# Fitting an antibody to an FeS cluster biogenesis protein

How does an antibody cover a surface where oily side chains lie among charged ones and exposed backbone? Burying the oily groups is favorable, but polar groups that lose their water need new partners. That is the problem posed by our target, an FeS cluster biogenesis domain-containing protein from Bacillaceae.

Target sequence: MVFEISQSAANFYKNEFDLQNNEAIRLFVRGAEGFFLGVEKGELEQEAHIFEMNGVKFFINENDLWHFEGKKLDFCSKSEAMILS

Starting antibody Fv: VH: QVQLVQSGAEVKKPGSSVKVSCKASGGSFLIVAISWVRQAPGQGLEYLGWIDPLMRTEKYNEKFKGRVTITADKSTSTAYMELSSLRSEDTAVYYCARGPEGSDFLNGLEYWGQGTMVTVSS VL: DVVMTQSPLSLPVTLGQPASISCRSSQSLLDSDGDDYLYWFQQRPGQSPRRLIYKASNRSSGVPDRFSGSGSGTDFTLKISRVEAEDVGVYYCMQDLYFPYTFGQGTKLEIK

Structure prediction before any mutation:
């Protein structure tokens, strides 16, 4: 699986969440008609794919992988927008 | 504790516009979508649209044919809904609502504002 | 648009007795992820809606366990095992699988 998280995206979410030692950030698909990025605190699951950037752990569960394949999550500071492309 | 506080009631004339605010506090403003829903007096609930402040995307119920605009101001954690070309049938309570931060997989409407009555009359 | 049809629209119930509300959708709400995108809301008189049930059968935090949701696909049910005075209000089902998201017409629960 090829998926990237930029330093700026990781830093953004690091500032938005108050993570505990066993917590990570889950990335998932919201809304079956629209491919919305879902983001929440969660605990790592056995079959999750783990990504780490700037000390922040992200995970994608197996059923959500198809949505992220070949993409990059990036926070654009000039537009102040999160981009998944 | 997530809280959504809306602007006060408004009385408007037909053909004018109204802009309702929804200030969020508690929890993150930027990682969930903000929805707008209305309820005419004695009637059911009708979905207007949503905005994702972080992704800077929005979607509108086509029933309103470009009369509704939903925006967000990150610096004040406030979402706005503007409805233009008002008609008497637009008289309703307008709610903002927000999805959960938890393990829900959808933009469910877990938290609701107190509602804003908009009355359209001559 | 997906049409959500509730039955009954008016539901008088004796205190302490069970109540059951049906919601039928014009399209299946069961997604390929195995979840049904169906929600139940309660609106007490003069208040904002409150989410009771998400994803057909999961109770929201703080919702008493006398409320339960069931069903899948196009047919869903909200049950109250023993109606209390505070349950008076209007109940709505909602779907958020197909935009625009839509609500049922509402079921007005009253104590008779």
């Amino acid at each position: 699986m090829v998926f990237e998280i930029s330093q700026s995206a990781a830093n953004f979410y690091k500032n938005e969440f108050d993570l505990q030692n066993n917590e990570a950030i889950r990335l998932f698909v919201r809304g079956a008609e629209g491919f919305f990025l879902g983001v929440e605190k969660g605990e790592l699951e056995q079959e999750a794919h783990i990504f780490e950037m700037n000390g922040v752990k992200f995970f994608i569960n197996e059923n959500d992988l198809w949505h992220f394949e070949g993409k990059k999550l990036d926070f654009c500071s000039k537009s102040e927008a999160m981009i998944l492309s | 504790q997530v809280q959504l506080v809306q602007s006060g009631a408004e009385v408007k004339k037909p053909g004018s516009s109204v802009k309702v605010s929804c200030k969020a506090s508690g929890g993150s403003f930027l990682i969930v979508a903000i929805s707008w829903v209305r309820q005419a007096p004695g009637q059911g609930l009708e979905y207007l649209g949503w905005i994702d402040p972080l992704m800077r995307t929005e979607k509108y119920n086509e029933k309103f044919k470009g009369r509704v605009t939903i925006t967000a101001d990150k610096s004040t954690s406030t979402a706005y809904m503007e409805l233009s070309s008002l008609r008497s049938e637009d008289t309703a309570v307008y709610y903002c609502a927000r999805g959960p931060e938890g393990s829900d997989f959808l933009n469910g409407l877990e938290y609701w504002g107190q509602g804003t009555m908009v009355t359209v009359s001559s | 648009d997906v049409v959500m049809t509730q039955s009954p629209l008016s539901l008088p119930v004796t205190l302490g007795q069970p109540a059951s509300i049906s919601c039928r959708s014009s399209q299946s709400l069961l997604d390929s992820d195995g979840d049904d995108y169906l929600y139940w809301f309660q609106q007490r008189p003069g208040q904002s809606p409150r989410r009771l049930i998400y994803k057909a059968s999961n109770r929201s935090s703080g919702v008493p366990d006398r409320f339960s949701g069931s069903g899948s696909g196009t047919d869903f049910t909200l049950k109250i095992s023993r109606v209390e005075a505070e349950d008076v209000g209007v109940y709505y089902c909602m779907q958020d699988l197909y935009f625009p998201y839509t609500f049922g017409q509402g079921t007005k629960l009253e104590i008779k």

All structures here are computer models, and the binding effects are predicted from them rather than measured. Antibody residues are marked VH or VL and numbered sequentially along each chain. Each round is built on and compared with the running best, initially the starting design.

## CDR-H2 and CDR-H1

Problem 1: What does VH L54Y/R56I with VL D31F do?

Solution: The modelled interface deteriorates. Originally, VH Leu54 nestles among target Phe12, Tyr13, Phe75 and Met82, VH Arg56 hydrogen-bonds to the backbone of target Ser79 and Glu80, and VL Asp31 rests against target Ala32. The variant cannot be placed reliably, so no single substitution can be blamed.

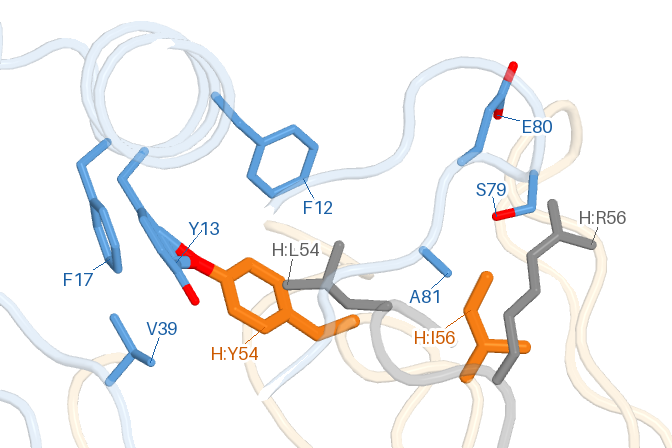
VH L54Y/R56I near target Phe12, Tyr13 and Glu80, with old side chains gray, new ones orange and target residues blue. The close-ups each come from a single predicted structure, whose polar contacts are dashed; a bond that most other predictions lack is treated as absent in the text.

Problem 2: How does VH L30V/L54Y/M55E fare?

Solution: It is predicted to be damaging. All three original residues make nonpolar contacts, including VH Leu30 with target Phe12 and VH Met55 with target Leu37 and Met82. Burying a glutamate there could be costly, but the variant has no dependable pose to confirm this.

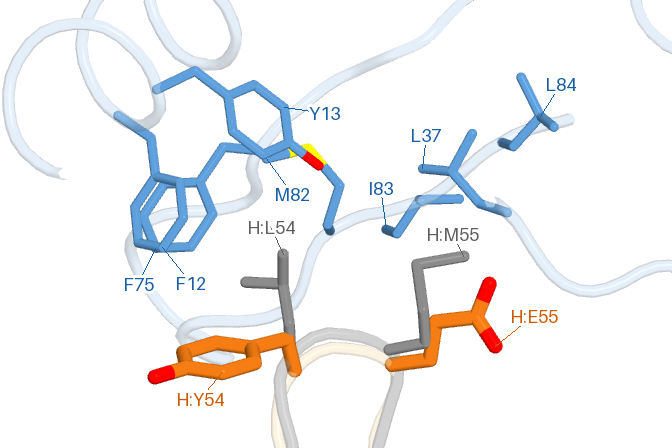
VH L54Y/M55E, overlaid on the earlier pose, near target Phe12, Leu37 and Met82.

Problem 3: Does VH S28Y change things in CDR-H1?

Solution: It is predicted to be neutral and is not kept. Serine hydrogen-bonds to target Glu16, whereas tyrosine only grazes it, suggesting that this bond contributes little.

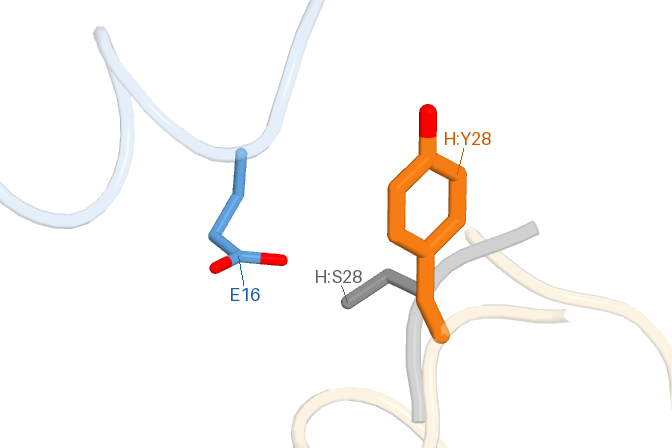
VH S28Y beside target Glu16.

Problem 4: What about VH V32I in the same loop?

Solution: The substitution is predicted to be tolerated, and the running best stands. Valine brushes target Arg30 and isoleucine finds no lasting contact, so little is at stake in the exchange.

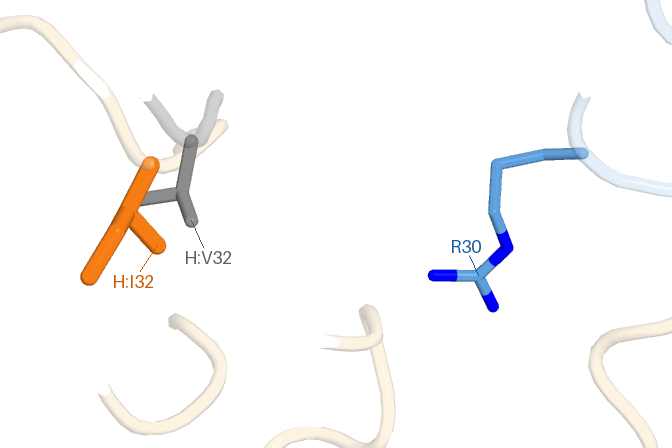
VH V32I beside target Arg30.

## CDR-H2, CDR-H3 and the light-chain loops

Problem 5: What follows from VH D52I/L106Q with VL F99H?

Solution: The modelled interface holds level, and the set is not adopted. In CDR-H3, VH Leu106 skims target Arg30 and Gly31, while glutamine lies against target Phe36 and hydrogen-bonds to the Leu37 backbone. VH Asp104 also gains a backbone hydrogen bond to target Glu40, but VL position 99 loses its own to target Glu33. VH position 52 stays unengaged. Gains and losses may cancel.

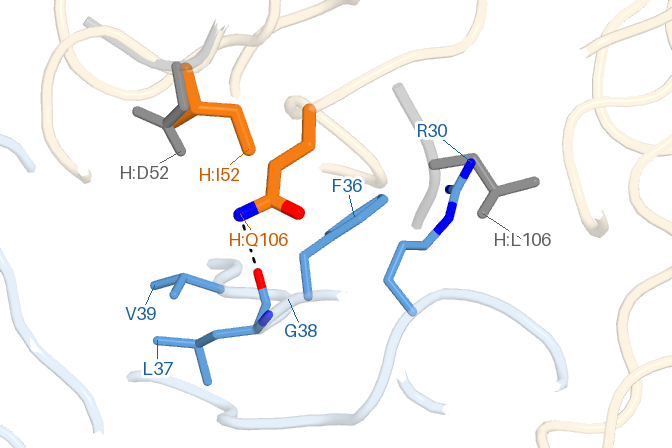
VH D52I/L106Q near target Arg30, Phe36 and Leu37, with the old binder overlaid on the new pose.

Problem 6: What happens with VH L54F alone?

Solution: This variant is expected to be a weaker binder. Besides fitting the target's hydrophobic cluster, leucine makes a backbone hydrogen bond with target Met82. With phenylalanine, no reliable pose emerges. Both side chains are oily, so the likely trouble is the ring's size and shape.

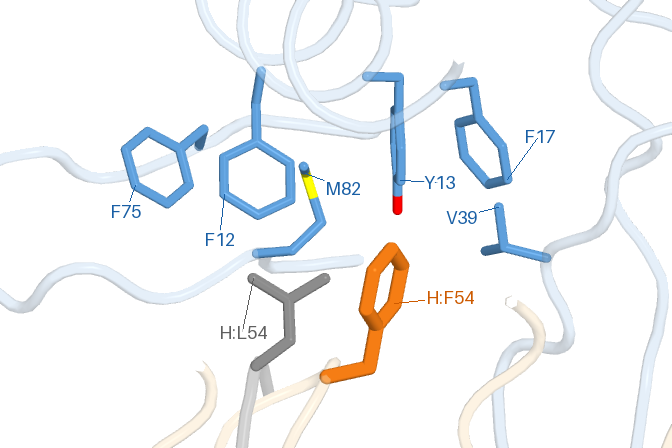
VH L54F among target Phe12, Tyr13, Phe75 and Met82.

Problem 7: How does VH D104N with VL S32K/Y39I compare?

Solution: The modelled interface improves greatly, making this the running best. VH Asp104 hardly reached target Phe28 and Glu40. Asparagine settles against both and against target Val39, with which it pairs backbone to backbone. Removing a negative charge beside Glu40 plausibly permits the closer approach.

In CDR-L1, VL Ser32 had no stable partner. Lysine forms a salt bridge with target Asp64, lies against Val29 and hydrogen-bonds to its backbone, and adds a backbone hydrogen bond to Asn63. Neighboring VL Asp33 now pairs with target Arg26, though it also nears the like-charged Asp64. VL position 39 makes no steady contact before or after. The three substitutions go forward together, their individual shares unknown.

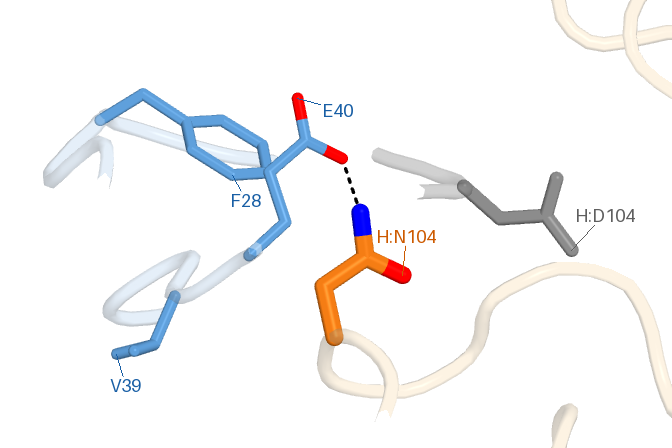
VH D104N near target Phe28, Val39 and Glu40, with the old binder overlaid on the new pose.

## Across the heavy-chain loops

Problem 8: Does VH S103H matter in CDR-H3?

Solution: It is predicted to be neutral, so serine stays. Either side chain only brushes target Val39, and the larger ring adds no contact.

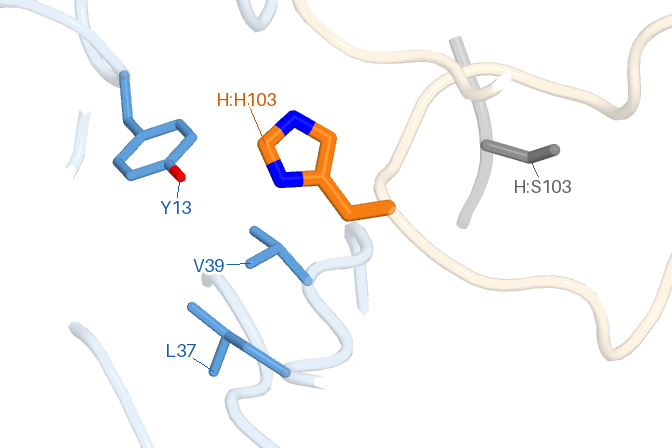
VH S103H near target Tyr13, Leu37 and Val39, with the old binder overlaid on the new pose.

Problem 9: What does VH L30I do in CDR-H1?

Solution: The modelled interface is about as good as before, and leucine is retained. Both isomers rest on target Phe12. An extra hydrogen bond from VH Asn104 to the target Val39 backbone brings no evident benefit.

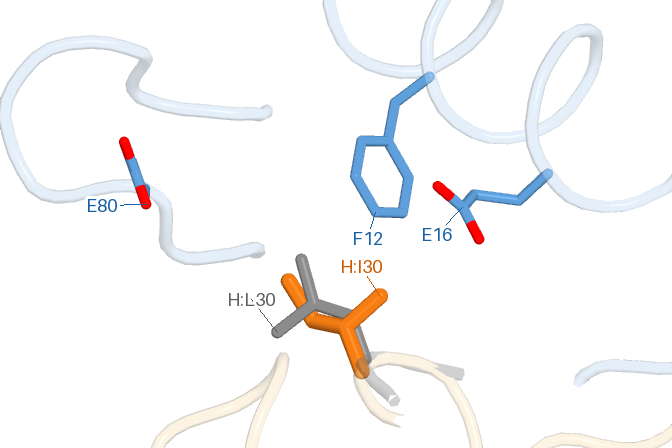
VH L30I near target Phe12, Glu16 and Glu80.

Problem 10: What comes of VH S103D/F105Y with VL K32S?

Solution: The combination is predicted to be strongly deleterious. It removes the lysine that reaches target Asp64, puts an acid near target Val39, and alters VH Phe105, which contacts target Arg30 and Phe36. Losing the salt bridge is a plausible cause, but three substitutions and no trustworthy pose leave the question open.

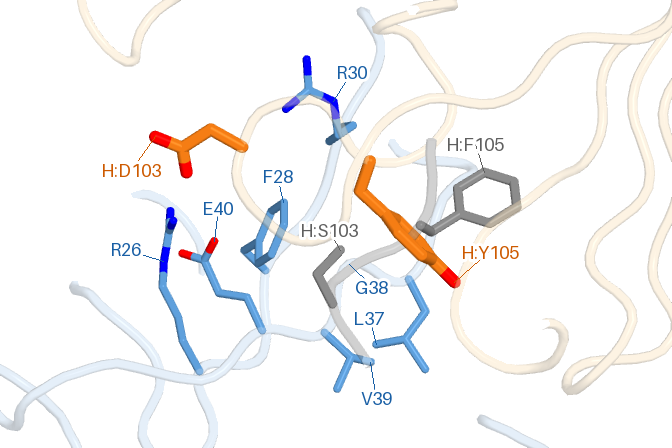
VH S103D/F105Y near target Arg30, Phe36, Val39 and Glu40.

Problem 11: How does the CDR-H2 charge reversal VH R56E fare?

Solution: It is predicted to be advantageous and joins the running best. Glutamate keeps arginine's contact with target Ala81 but gives up its hydrogen bond to the Ser79 backbone. Elsewhere, VH Lys74 settles against target Glu80, and VH Asn104 gains a hydrogen bond to the target Val39 backbone. The benefit may be indirect, since the local contacts do not explain it.

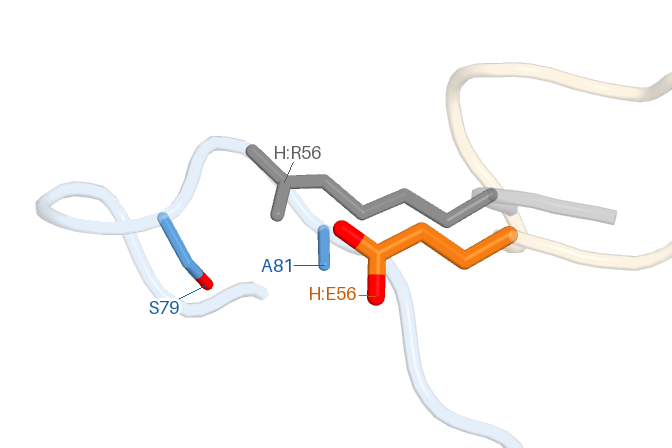
VH R56E beside target Ser79 and Ala81.

## The light-chain loops and their heavy-chain neighbors

Problem 12: What is the effect of VL Y101P in CDR-L3?

Solution: A weaker binder is expected. Tyrosine hydrogen-bonds to target Arg30, which proline cannot replicate with its side chain. VH Ile31, Lys74 and Asn104 also lose contacts, so proline's constrained backbone may shift the wider fit.

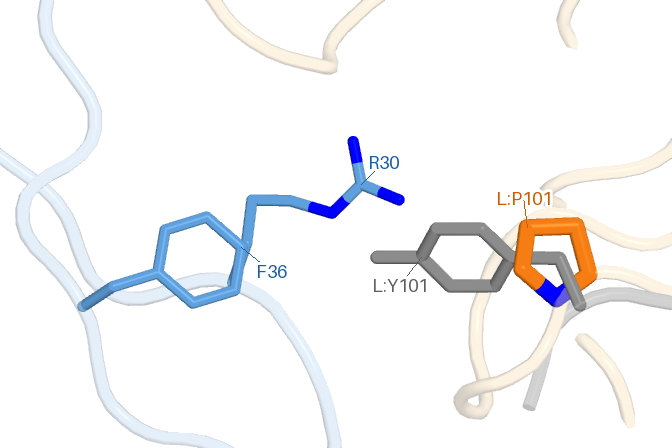
VL Y101P near target Arg30 and Phe36.

Problem 13: Where does VH P53R/G102S with VL D33G lead?

Solution: The modelled interface deteriorates sharply. VL Gly33 cannot keep the salt bridge to target Arg26, and VL Lys32 loses its bonds to target Val29 and Asp64. VH position 102 trades a faint touch on target Phe17 for a backbone hydrogen bond with Lys41, while VH position 53 still only grazes target Glu80. Disruption of CDR-L1 seems the likeliest cause, though it is not isolated.

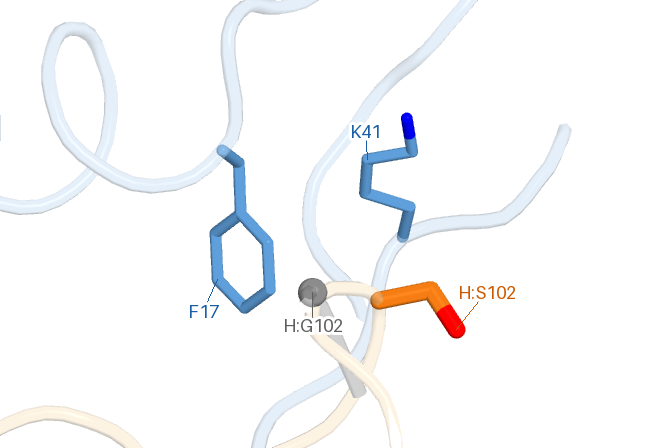
VH G102S near target Phe17 and Lys41.

## Around the target's aromatic helix

Problem 14: What does VH V32Y do in CDR-H1?

Solution: It is predicted to be beneficial and is carried forward. Valine has no steady contact in the running best, whereas tyrosine just reaches target Phe17. The ring may help cover the edge of the aromatic patch, but so light a touch does not fully explain the gain.

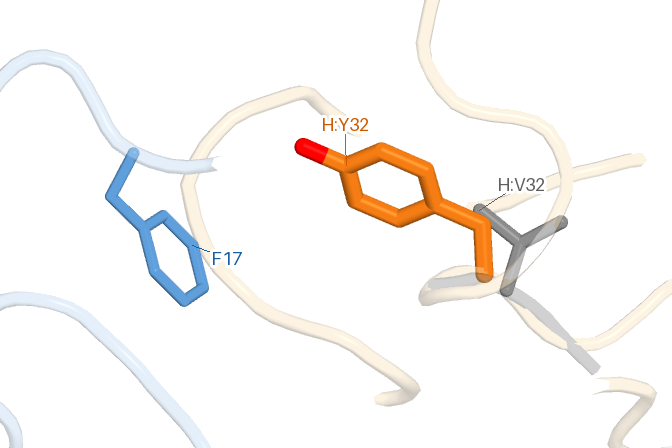
VH V32Y beside target Phe17.

Problem 15: And VH L30N/L54Y/F105S?

Solution: This variant is expected to be a much weaker binder. VH Tyr54 keeps target Phe12 and the backbone bond with Met82, and reaches Glu80, but loses leucine's packing against Tyr13, Phe75, Ala81 and Met82. VH Ser105 scarcely meets target Arg30, where phenylalanine sat snugly, and VH Leu106 shifts from target Phe28 to Phe36. VH Asn30 retains target Phe12 and swaps Glu80 for a hydrogen bond to Glu16, apparently too little to offset the lost packing.

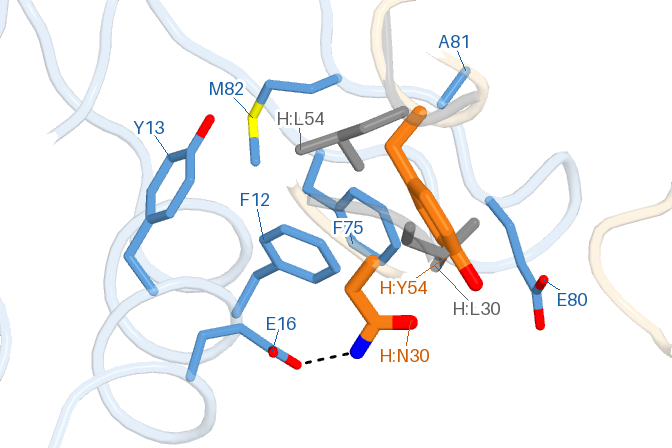
VH L30N/L54Y near target Phe12, Tyr13, Glu16, Phe75 and Met82.

## The whole interface

The overall best is the round 14 design, carrying VH V32Y/R56E/D104N and VL S32K/Y39I. Its interface is modelled with confidence, and it is expected to be a much stronger binder than the start.

Final sequence: VH: QVQLVQSGAEVKKPGSSVKVSCKASGGSFLIYAISWVRQAPGQGLEYLGWIDPLMETEKYNEKFKGRVTITADKSTSTAYMELSSLRSEDTAVYYCARGPEGSNFLNGLEYWGQGTMVTVSS VL: DVVMTQSPLSLPVTLGQPASISCRSSQSLLDKDGDDYLIWFQQRPGQSPRRLIYKASNRSSGVPDRFSGSGSGTDFTLKISRVEAEDVGVYYCMQDLYFPYTFGQGTKLEIK

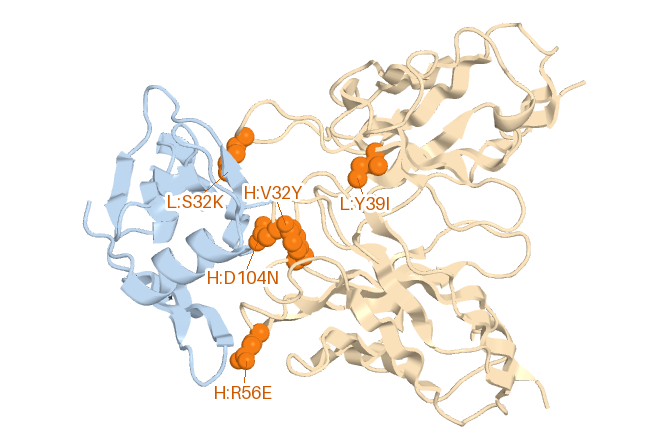
The final complex, with the target pale blue, the binder pale orange and side chains that differ from the start as orange spheres.

The predictions favor a hydrophobic anchor of the proper size: leucine at VH 54 among target Phe12, Tyr13, Phe75 and Met82. It is flanked by VH Met55 and by leucine or isoleucine at VH 30.

Beyond that anchor, they favor a set of matched polar groups. Neutral VH Asn104 hydrogen-bonds along the target strand at Leu37 and Val39, while VL Lys32 and Asp33 meet opposite charges on target Asp64 and Arg26. Glutamate at VH 56 and tyrosine at VH 32 are also preferred, for less obvious reasons, and VH 28 and 103 each tolerate a larger residue.

The predictions argue against an aromatic ring at VH 54 and proline at VL 101. Less directly, because the evidence comes from combined substitutions, they also discourage removing the charges at VL 32 and 33 or replacing VH Phe105.